Substitutions in an antibody Fv directed at the LytTR domain of LytR

The surface covered by the binder is a patch of strands, loops and the start of a helix, where aromatic side chains lie among polar and charged ones. It belongs to the HTH LytTR-type domain of the sensory transduction protein LytR from Staphylococcus saprophyticus subsp. saprophyticus. Every structure and binding effect described here is computed rather than measured.

Target sequence: LPIEVNERIHIINLDDIIAVSVNNGITTINTTLDDFETSEPLSHYEKKIETQNFMRIHRATLINKSHIQTIEHWFNYTYQLTMTNQLRFQVSRSYMKTFKQMMGL

Starting Fv: VH: EVQLVQSGAEVKKPGSSVKVSCKASGGTLSDYFISWVRQAPGQGLEWMGGIVPILGTTNYAQKFQGRVTITADESTSTAYMELSSLRSEDTAVYYCARYPLREEGDGSGSWGQGTLVTVSS VL: NFMLTQPHSVSESPGKTVTISCTRSSGGDYDLIVYWYQQRPGSAPTTVIYRNDKRPSGVPDRFSGSIDSSSNSASLTISGLKTEDEADYYCQSVGDDPFFWVFGGGTKLTVL

Modelled complex:
Amino acid sequence: LPIEVNERIHIINLDDIIAVSVNNGITTINTTLDDFETSEPLSHYEKKIETQNFMRIHRATLINKSHIQTIEHWFNYTYQLTMTNQLRFQVSRSYMKTFKQMMGL
Amino acid sequence: EVQLVQSGAEVKKPGSSVKVSCKASGGTLSDYFISWVRQAPGQGLEWMGGIVPILGTTNYAQKFQGRVTITADESTSTAYMELSSLRSEDTAVYYCARYPLREEGDGSGSWGQGTLVTVSS
Amino acid sequence: NFMLTQPHSVSESPGKTVTISCTRSSGGDYDLIVYWYQQRPGSAPTTVIYRNDKRPSGVPDRFSGSIDSSSNSASLTISGLKTEDEADYYCQSVGDDPFFWVFGGGTKLTVL
Repeated sequence: LPIEVNERIHIINLDDIIAVSVNNGITTINTTLDDFETSEPLSHYEKKIETQNFMRIHRATLINKSHIQTIEHWFNYTYQLTMTNQLRFQVSRSYMKTFKQMMGL
Repeated sequence: EVQLVQSGAEVKKPGSSVKVSCKASGGTLSDYFISWVRQAPGQGLEWMGGIVPILGTTNYAQKFQGRVTITADESTSTAYMELSSLRSEDTAVYYCARYPLREEGDGSGSWGQGTLVTVSS
Repeated sequence: NFMLTQPHSVSESPGKTVTISCTRSSGGDYDLIVYWYQQRPGSAPTTVIYRNDKRPSGVPDRFSGSIDSSSNSASLTISGLKTEDEADYYCQSVGDDPFFWVFGGGTKLTVL
């Protein structure tokens, strides 16, 4: 996955990407080595990452399912995920059905 | 049973700010959603926003985005709501409420006693 | 983004049953989840139903909640009405993000 930050293009292996999330218009790409902040929307990376190992869990969050460490029952019949880097993400209510299917839950 | 104890009533001038506190007496905030709700005289309940202290994340109702700041201090088990650029229509009773994040036991939550904020010239 | 609509007021005699409705303006890609609150004059709200149909400890079993998915609505039912049940009742739901709250306009229950 090419990631451009400050006029540098970083080539990151998909297996090293943990999550892609948006907060206040800033997209963060969490990897096993570094985190990158970009101005591209989540859909930009979702299109470039066309593998079954990635899934959208929230309108603002795309995760690599091979980096899911734990899944906990969460507020109002949702899940909270803890990733291999200890970051936590919520599965929003509209994504719960698809998430359960993909994870065999 | 944990009580949510809020700071006392305040009288404010238009254009100023108010910061209301909400302390979990004999308890914690760490595993809870802390919600802030206000009620103007003779009106219904209006959600303002909330915080998930263990995640450090906040959500604000669109109406208050840019004027409200919600924080939590886990060391004192106290949440705060600060509303800036006060107007007369911000006169209301402000409530905090606490709801468990995990679906174990009684999920009904608890509410503070309310804090009257009066905005007058 | 949605609204919750409640009747402005309802009334019924002691010993009878009342039902208060709460209708979500549009269905999302997610189920309706509703909390019900009772508020007496001068007091903070208290929860009488959480997550559709569950009663907190200490709430009488004459309070019950239900969901009708086909009409995108919830109901609070109070049987064996007592004069102490006279209060304002609010429904509340959550958005796609479960930490985003929406309140109904409230219903004044009068017990005559």

Binder residues carry the prefix H: or L: for the heavy or light chain, and target residues carry none. Numbering is sequential along each chain and follows no antibody scheme. Initially, the heavy chain meets Glu72, Trp74, Phe75, Tyr77 and Arg88, while the light chain covers Trp74 to Thr78, Gln90 and Ser92 to Ser94. Each trial modifies the best design so far, called the reference, and is compared with it.

Trial 1 makes H:R102H in CDR-H3, where the arginine forms a salt bridge with Glu72 and lies against Trp74. After the substitution, the binder is predicted to hold the target about as tightly as the reference, which stays. Histidine keeps the Trp74 contact without the salt bridge, suggesting that this charge pair contributes little here.

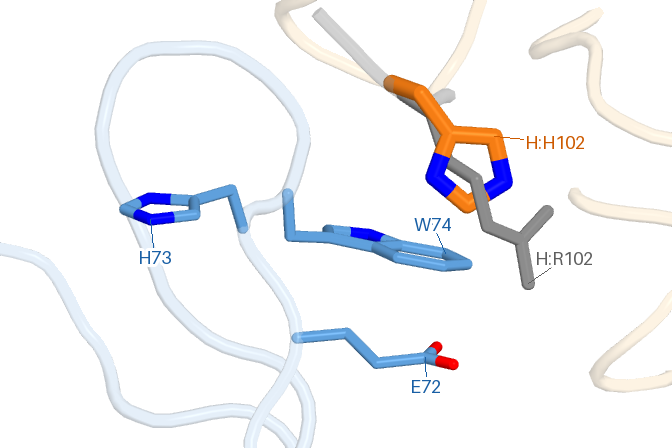
H:R102H is shown with the old side chain in gray, the new one in orange, and target residues Glu72, His73 and Trp74 in blue. Dashes in these pictures mark polar contacts in a single prediction; a bond that most other predictions lack is treated as absent in the text.

Trial 2 makes L:F99L in CDR-L3, replacing a ring that touches Trp74, Phe75 and Gln90. The variant shows essentially unchanged predicted binding and is not kept. Leucine reaches only Phe75, while H:Glu103 gains contacts with Phe75 and Asn76 that may offset the loss.

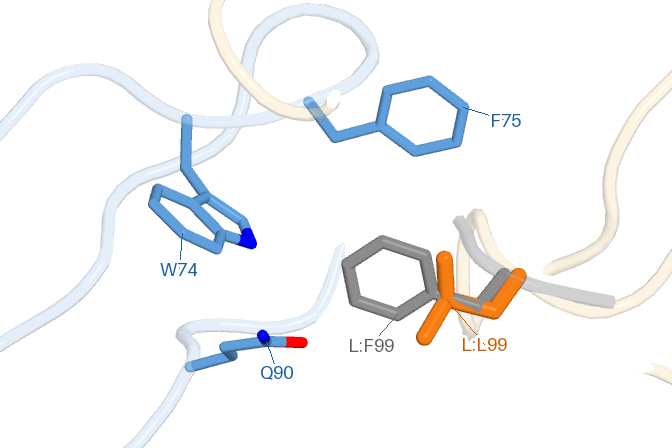
L:F99L is shown with Trp74, Phe75 and Gln90.

Trial 3 combines H:E103M with L:D29H/I33N/D96T. In the reference, H:Glu103 touches Tyr77 and bonds to its backbone, L:Asp29 grazes Arg93 and Ser94, L:Ile33 rests against Asn76, Tyr77 and Arg93, and L:Asp96 hydrogen-bonds to Ser92, Arg93 and Ser94. The computed verdict on binding is strongly unfavorable, and the set is discarded. No reliable model of the complex emerges. Disruption of the aspartate's hydrogen bonds is a plausible cause, but no substitution can be singled out.

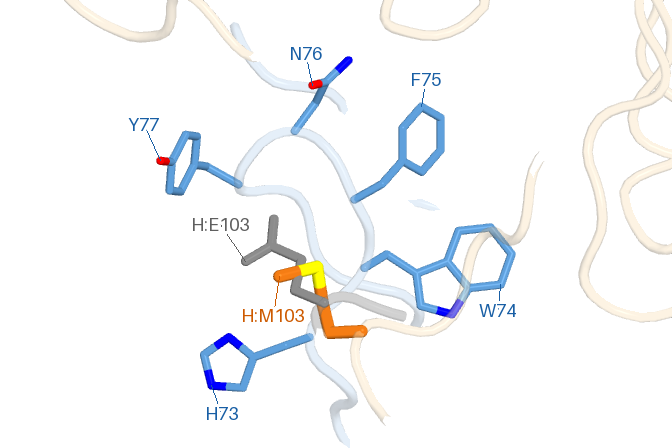
The site of H:E103M is shown with target residues His73 to Tyr77.

Trial 4 makes L:Y30E in CDR-L1, where tyrosine lies against the helical residues Arg93 and Ser94. The predicted effect on binding is neutral, and the reference stands. Glutamate touches the same pair, so these contacts apparently do not require an aromatic ring.

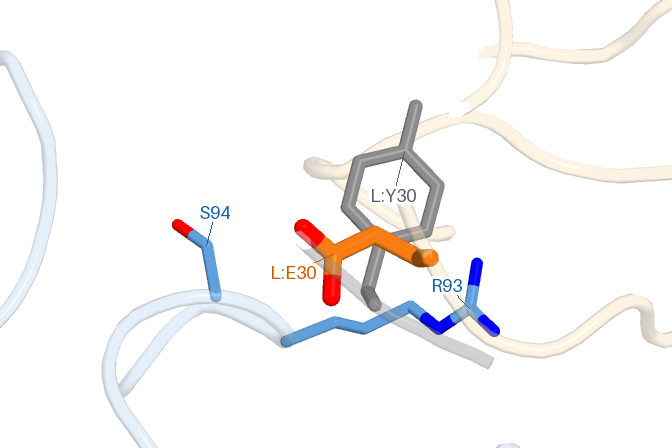
L:Y30E is shown beside Arg93 and Ser94.

Trial 5 makes H:P100M at a CDR-H3 position that only brushes Phe75. Predicted affinity rises, and the variant becomes the reference. Methionine itself makes no more contact than proline did, but H:Val52 and H:Ile54 in CDR-H2 now meet Trp74, and H:Ile54 also reaches Arg88, while H:Arg102 leaves Trp74. Proline restricts the backbone, so its replacement may let the heavy-chain loops settle differently around the tryptophan.

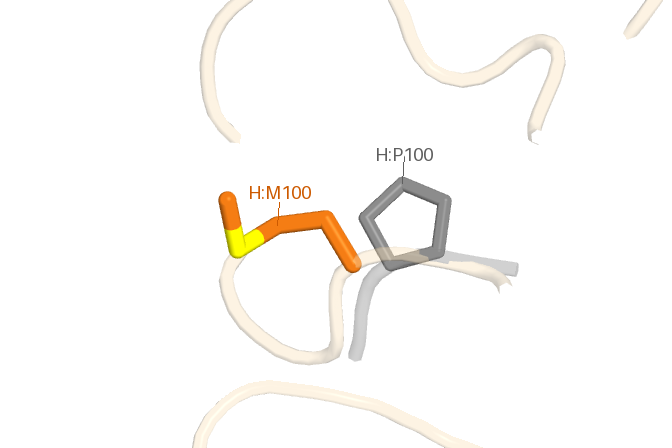
H:P100M is shown with no target residue near enough to draw.

Trial 6 combines H:S108G with L:D31E/R51N/W101R. L:Asp31 bonds to Arg93 through its backbone and L:Arg51 leans on Tyr77, whereas H:Ser108 and L:Trp101 have no consistent target contact. Introducing the set slightly raises predicted affinity, and it is carried forward. L:Glu31 preserves the backbone bond, H:Gly108 remains out of contact, and both L:Asn51 and L:Arg101 hydrogen-bond to Asn76. An asparagine amide can both donate and accept hydrogen bonds, so additional polar partners may explain the gain, although the individual contributions are unresolved.

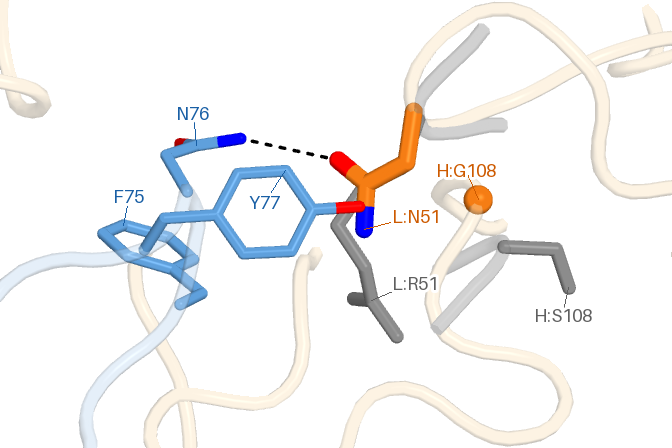
L:R51N and H:S108G are shown with Phe75, Asn76 and Tyr77.

Trial 7 combines H:M100P/R102K with L:Y30F/F100H. H:Met100 grazes Phe75, H:Arg102 pairs with Glu72 near the similarly charged Arg88, L:Tyr30 touches Arg93 and Ser94, and L:Phe100 has no stable contact. The modelled binder holds on about as tightly as the reference, which is retained. Lysine keeps the salt bridge, and phenylalanine keeps the tyrosine's contacts. The return of proline carries no evident net cost, perhaps because H:Glu103 gains bonds to the Asn76 and Tyr77 backbone, so the advantage of methionine may depend on context.

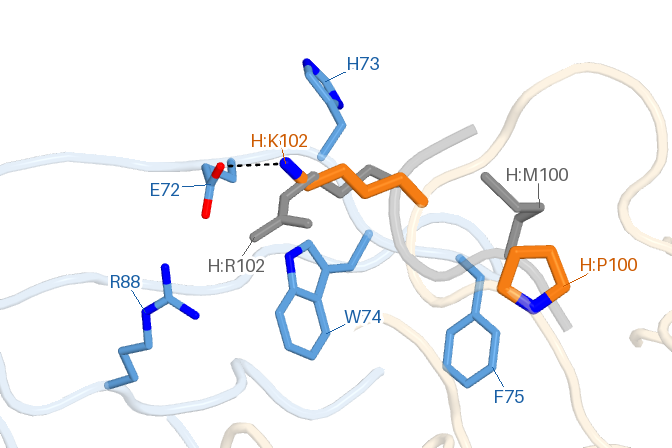
H:M100P/R102K is shown with Glu72 to Phe75 and Arg88.

Trial 8 makes L:N51W in CDR-L2, replacing a hydrogen-bond partner of Asn76. The variant shows poorer predicted binding and is dropped. Tryptophan reaches Phe75, but neither it nor L:Arg101 now bonds to Asn76. The bulky ring seems to disturb a polar arrangement worth more than the added packing.

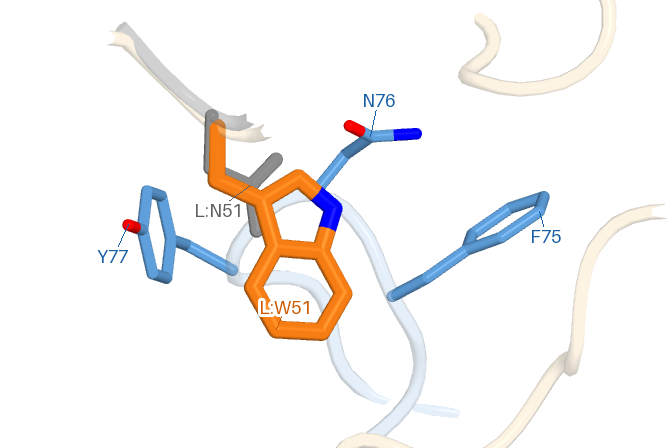
L:N51W is shown with Phe75, Asn76 and Tyr77.

Trial 9 makes H:P53L at a CDR-H2 position without persistent target contact. The computed assessment of binding is neutral, and proline stays. Leucine does not engage the target either, and the contacts that shift elsewhere appear to balance.

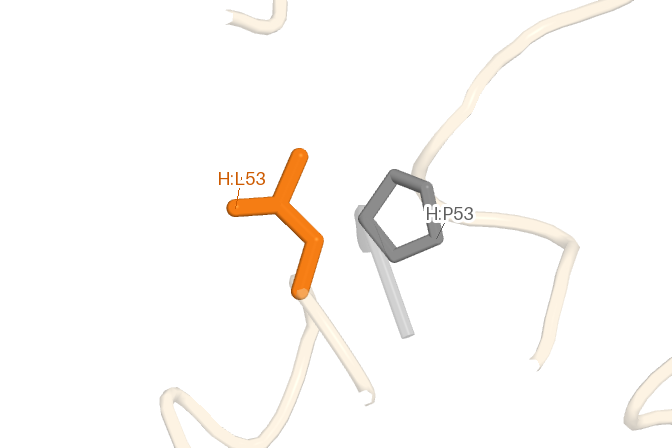
H:P53L is shown without target residues, none being close enough.

Trial 10 makes H:E104S in CDR-H3, where glutamate touches Phe75 and bonds to the Asn76 backbone. The predicted effect on binding is slightly positive, and this variant becomes the reference. Serine has no lasting contact, but the adjacent H:Glu103 now lies against His73 and Trp74 and forms a backbone-to-backbone hydrogen bond with His73. The smaller residue may allow the loop to align with this target strand.

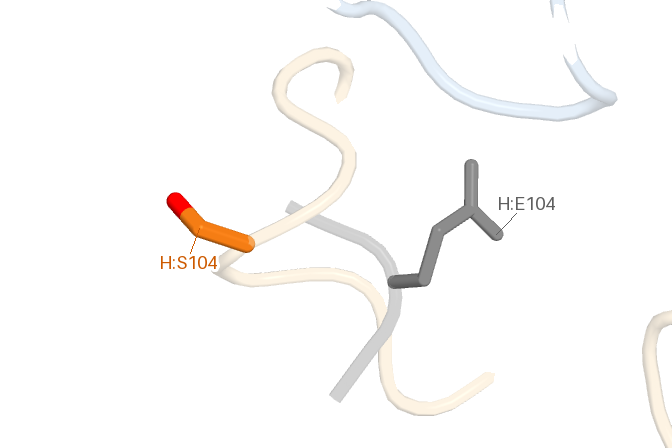
H:E104S is shown with the old binder superimposed on the new pose and no target residue close enough to draw.

Trial 11 makes L:V94F in CDR-L3, where valine both touches Arg93 and bonds to it through the backbone. Predicted affinity falls, and valine is retained. Phenylalanine keeps the bond but lies against Asn76 instead, while H:Phe33 and H:Tyr99 lose Phe75 and H:Ile54 loses Trp74. The larger side chain probably shifts the fit across both chains.

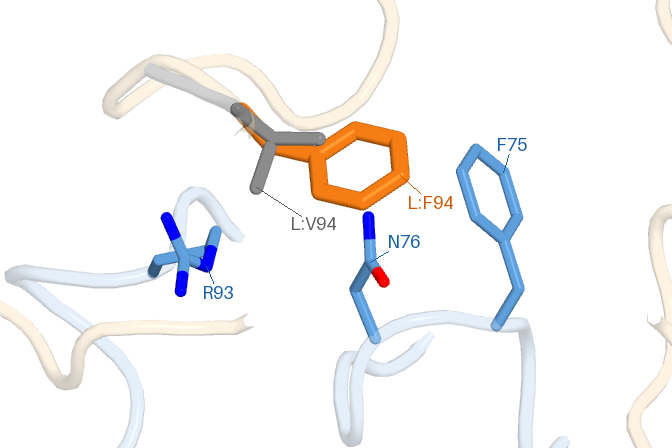
L:V94F is shown with Phe75, Asn76 and Arg93.

Trial 12 makes H:E103G, at a residue that contacts His73 and Trp74 and pairs with the His73 backbone. Introducing glycine probably lowers predicted affinity, and the reference is unchanged. The backbone bond survives but the packing disappears, which, together with greater loop flexibility, could account for a loss.

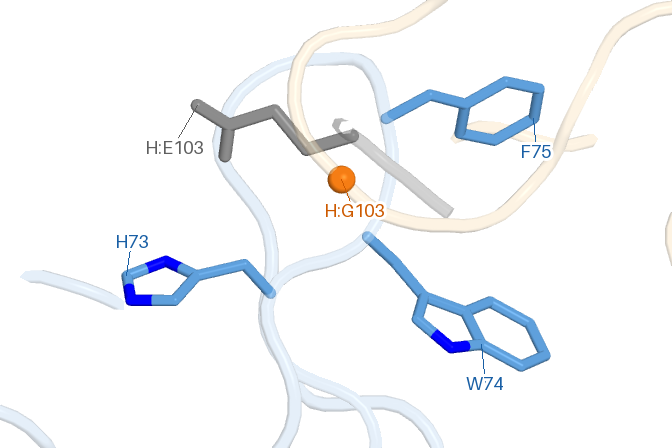
H:E103G is shown with His73, Trp74 and Phe75.

Trial 13 combines H:D31N/L55Y/R102K with L:Y30F. H:Asp31 has no regular contact, H:Leu55 meets Trp74 and Arg88, H:Arg102 pairs with Glu72, and L:Tyr30 touches Arg93. The binder is predicted to hold on far more loosely than the reference, and the set is rejected. H:Tyr55 adds packing and a hydrogen bond at Gln80, and the salt bridge persists, but H:Ile54 loses Trp74 and Arg88, and L:Arg24 approaches the likewise positive Arg93. Because the lysine and phenylalanine appeared in the neutral trial 7, crowding by tyrosine is a reasonable but unproven explanation.

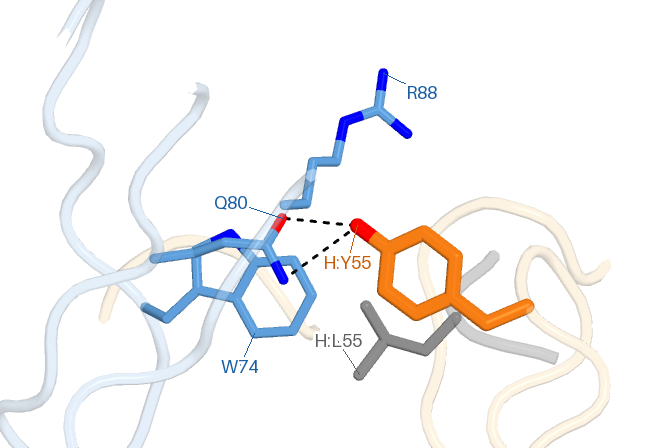
H:L55Y is shown with Trp74, Gln80 and Arg88, the old binder superimposed on the new pose.

Trial 14 makes H:E103M alone, replacing the glutamate that lies along His73 and Trp74. The variant shows poorer predicted binding and is set aside. Methionine preserves those contacts and the backbone bond, and also reaches Phe75 and Tyr77, so its own contacts do not explain the result. The carboxylate may suit a surface bearing basic residues, or the loss of the L:Asp96 bond to Ser92 may matter.

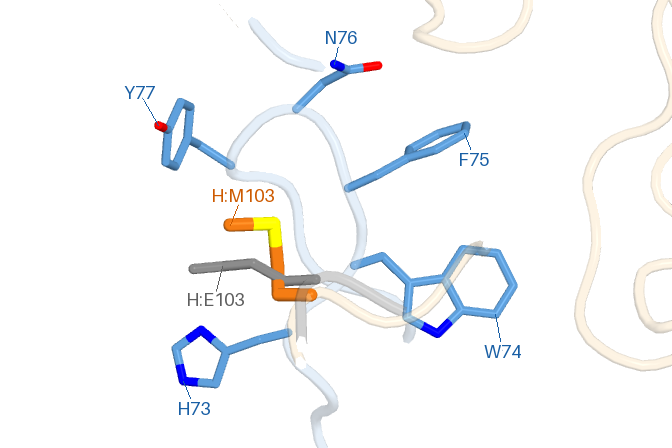
H:E103M is shown with target residues His73 to Tyr77.

Trial 15 makes L:Y30W, where tyrosine rests on Arg93. The computed verdict on binding is probably unfavorable, so tyrosine stays. Tryptophan still touches Arg93, but L:Val94 loses its contacts with that residue and L:Asp96 loses a bond to its backbone. Since glutamate was tolerated earlier, the difficulty may be the size of the indole.

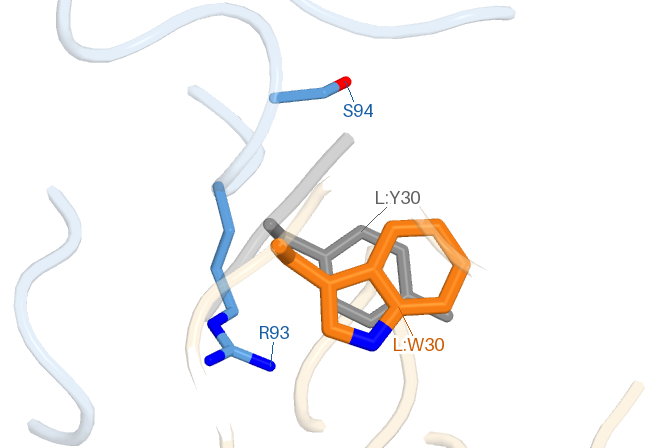
L:Y30W is shown beside Arg93 and Ser94.

Trial 16 makes L:K54V in CDR-L2, where lysine now only skims Tyr77. The predicted effect on binding is negative, and lysine is kept. Valine makes no stable contact, and H:Glu103 loses its packing and backbone bond with His73. The small local change explains little, so the effect may be indirect.

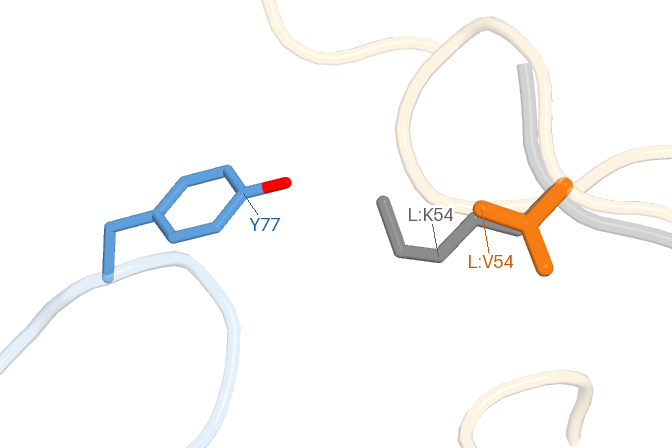
L:K54V is shown with Tyr77.

Trial 17 makes L:Y30W/I33V/G95E/R101M. L:Tyr30 and the L:Gly95 backbone engage Arg93, L:Ile33 touches Asn76, Tyr77 and Arg93, and L:Arg101 bonds to Asn76. Predicted affinity falls sharply, and the reference remains. L:Trp30 and L:Glu95 still engage Arg93, but L:Val33 no longer reaches it and L:Met101 offers no bond to Asn76. The heavy chain also loses contacts with His73, Trp74 and Arg88. Several losses probably accumulate, and their shares cannot be separated.

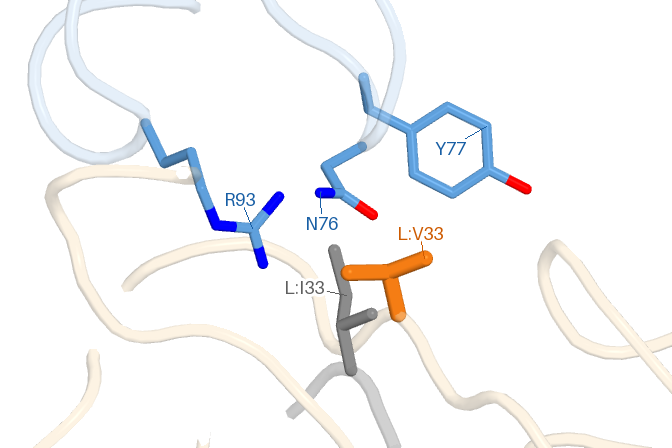
L:I33V is shown with Asn76, Tyr77 and Arg93.

The best design overall is that of trial 10, carrying H:P100M/E104S/S108G and L:D31E/R51N/W101R. Its predicted binding is far better than that of the starting Fv, and its interface is modelled with moderate confidence.

Final Fv: VH: EVQLVQSGAEVKKPGSSVKVSCKASGGTLSDYFISWVRQAPGQGLEWMGGIVPILGTTNYAQKFQGRVTITADESTSTAYMELSSLRSEDTAVYYCARYMLRESGDGGGSWGQGTLVTVSS VL: NFMLTQPHSVSESPGKTVTISCTRSSGGDYELIVYWYQQRPGSAPTTVIYNNDKRPSGVPDRFSGSIDSSSNSASLTISGLKTEDEADYYCQSVGDDPFFRVFGGGTKLTVL

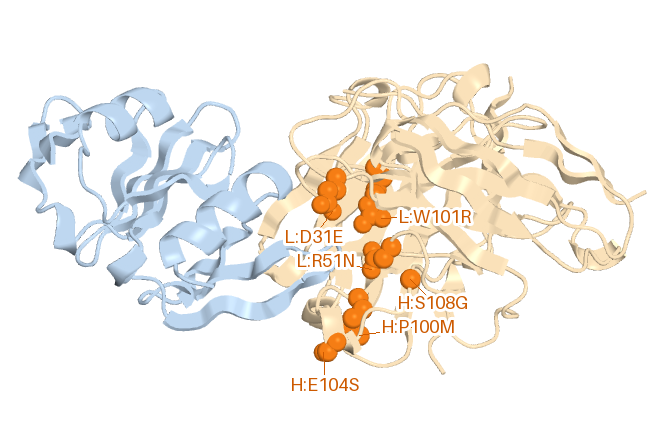
The final complex is shown with the target in pale blue, the binder in pale orange, and side chains that differ from the start as orange spheres.

The predictions favor a binder that gives Trp74 and Phe75 hydrophobic cover and Asn76 polar partners. The cover comes from aliphatic H:Ile54, H:Leu55 and H:Leu101 and aromatic H:Phe33, H:Tyr99 and L:Phe99, although leucine was tolerated at the last position. The polar partners are L:Tyr35, L:Asn51 and L:Arg101. Around Ser92 to Ser94, the favored arrangement uses hydrogen bonds from L:Asp96, backbone bonds from L:Glu31, L:Val94 and L:Gly95, and aliphatic packing from L:Ile33 and L:Val94. Several of these roles rest on modelled contacts rather than isolated substitutions.

In CDR-H3, the predictions favor H:Met100 and the small H:Ser104, both apparently acting indirectly, with H:Glu103 against His73. They also favor retaining L:Lys54, whereas the salt bridge to Glu72 appears dispensable in the starting design. They argue against large aromatic replacements for L:Asn51 and L:Val94, methionine and probably glycine for H:Glu103, and probably tryptophan for L:Tyr30. On this surface, a side chain that gains contacts of its own is not expected to help if it unsettles the hydrogen bonds and packing around it.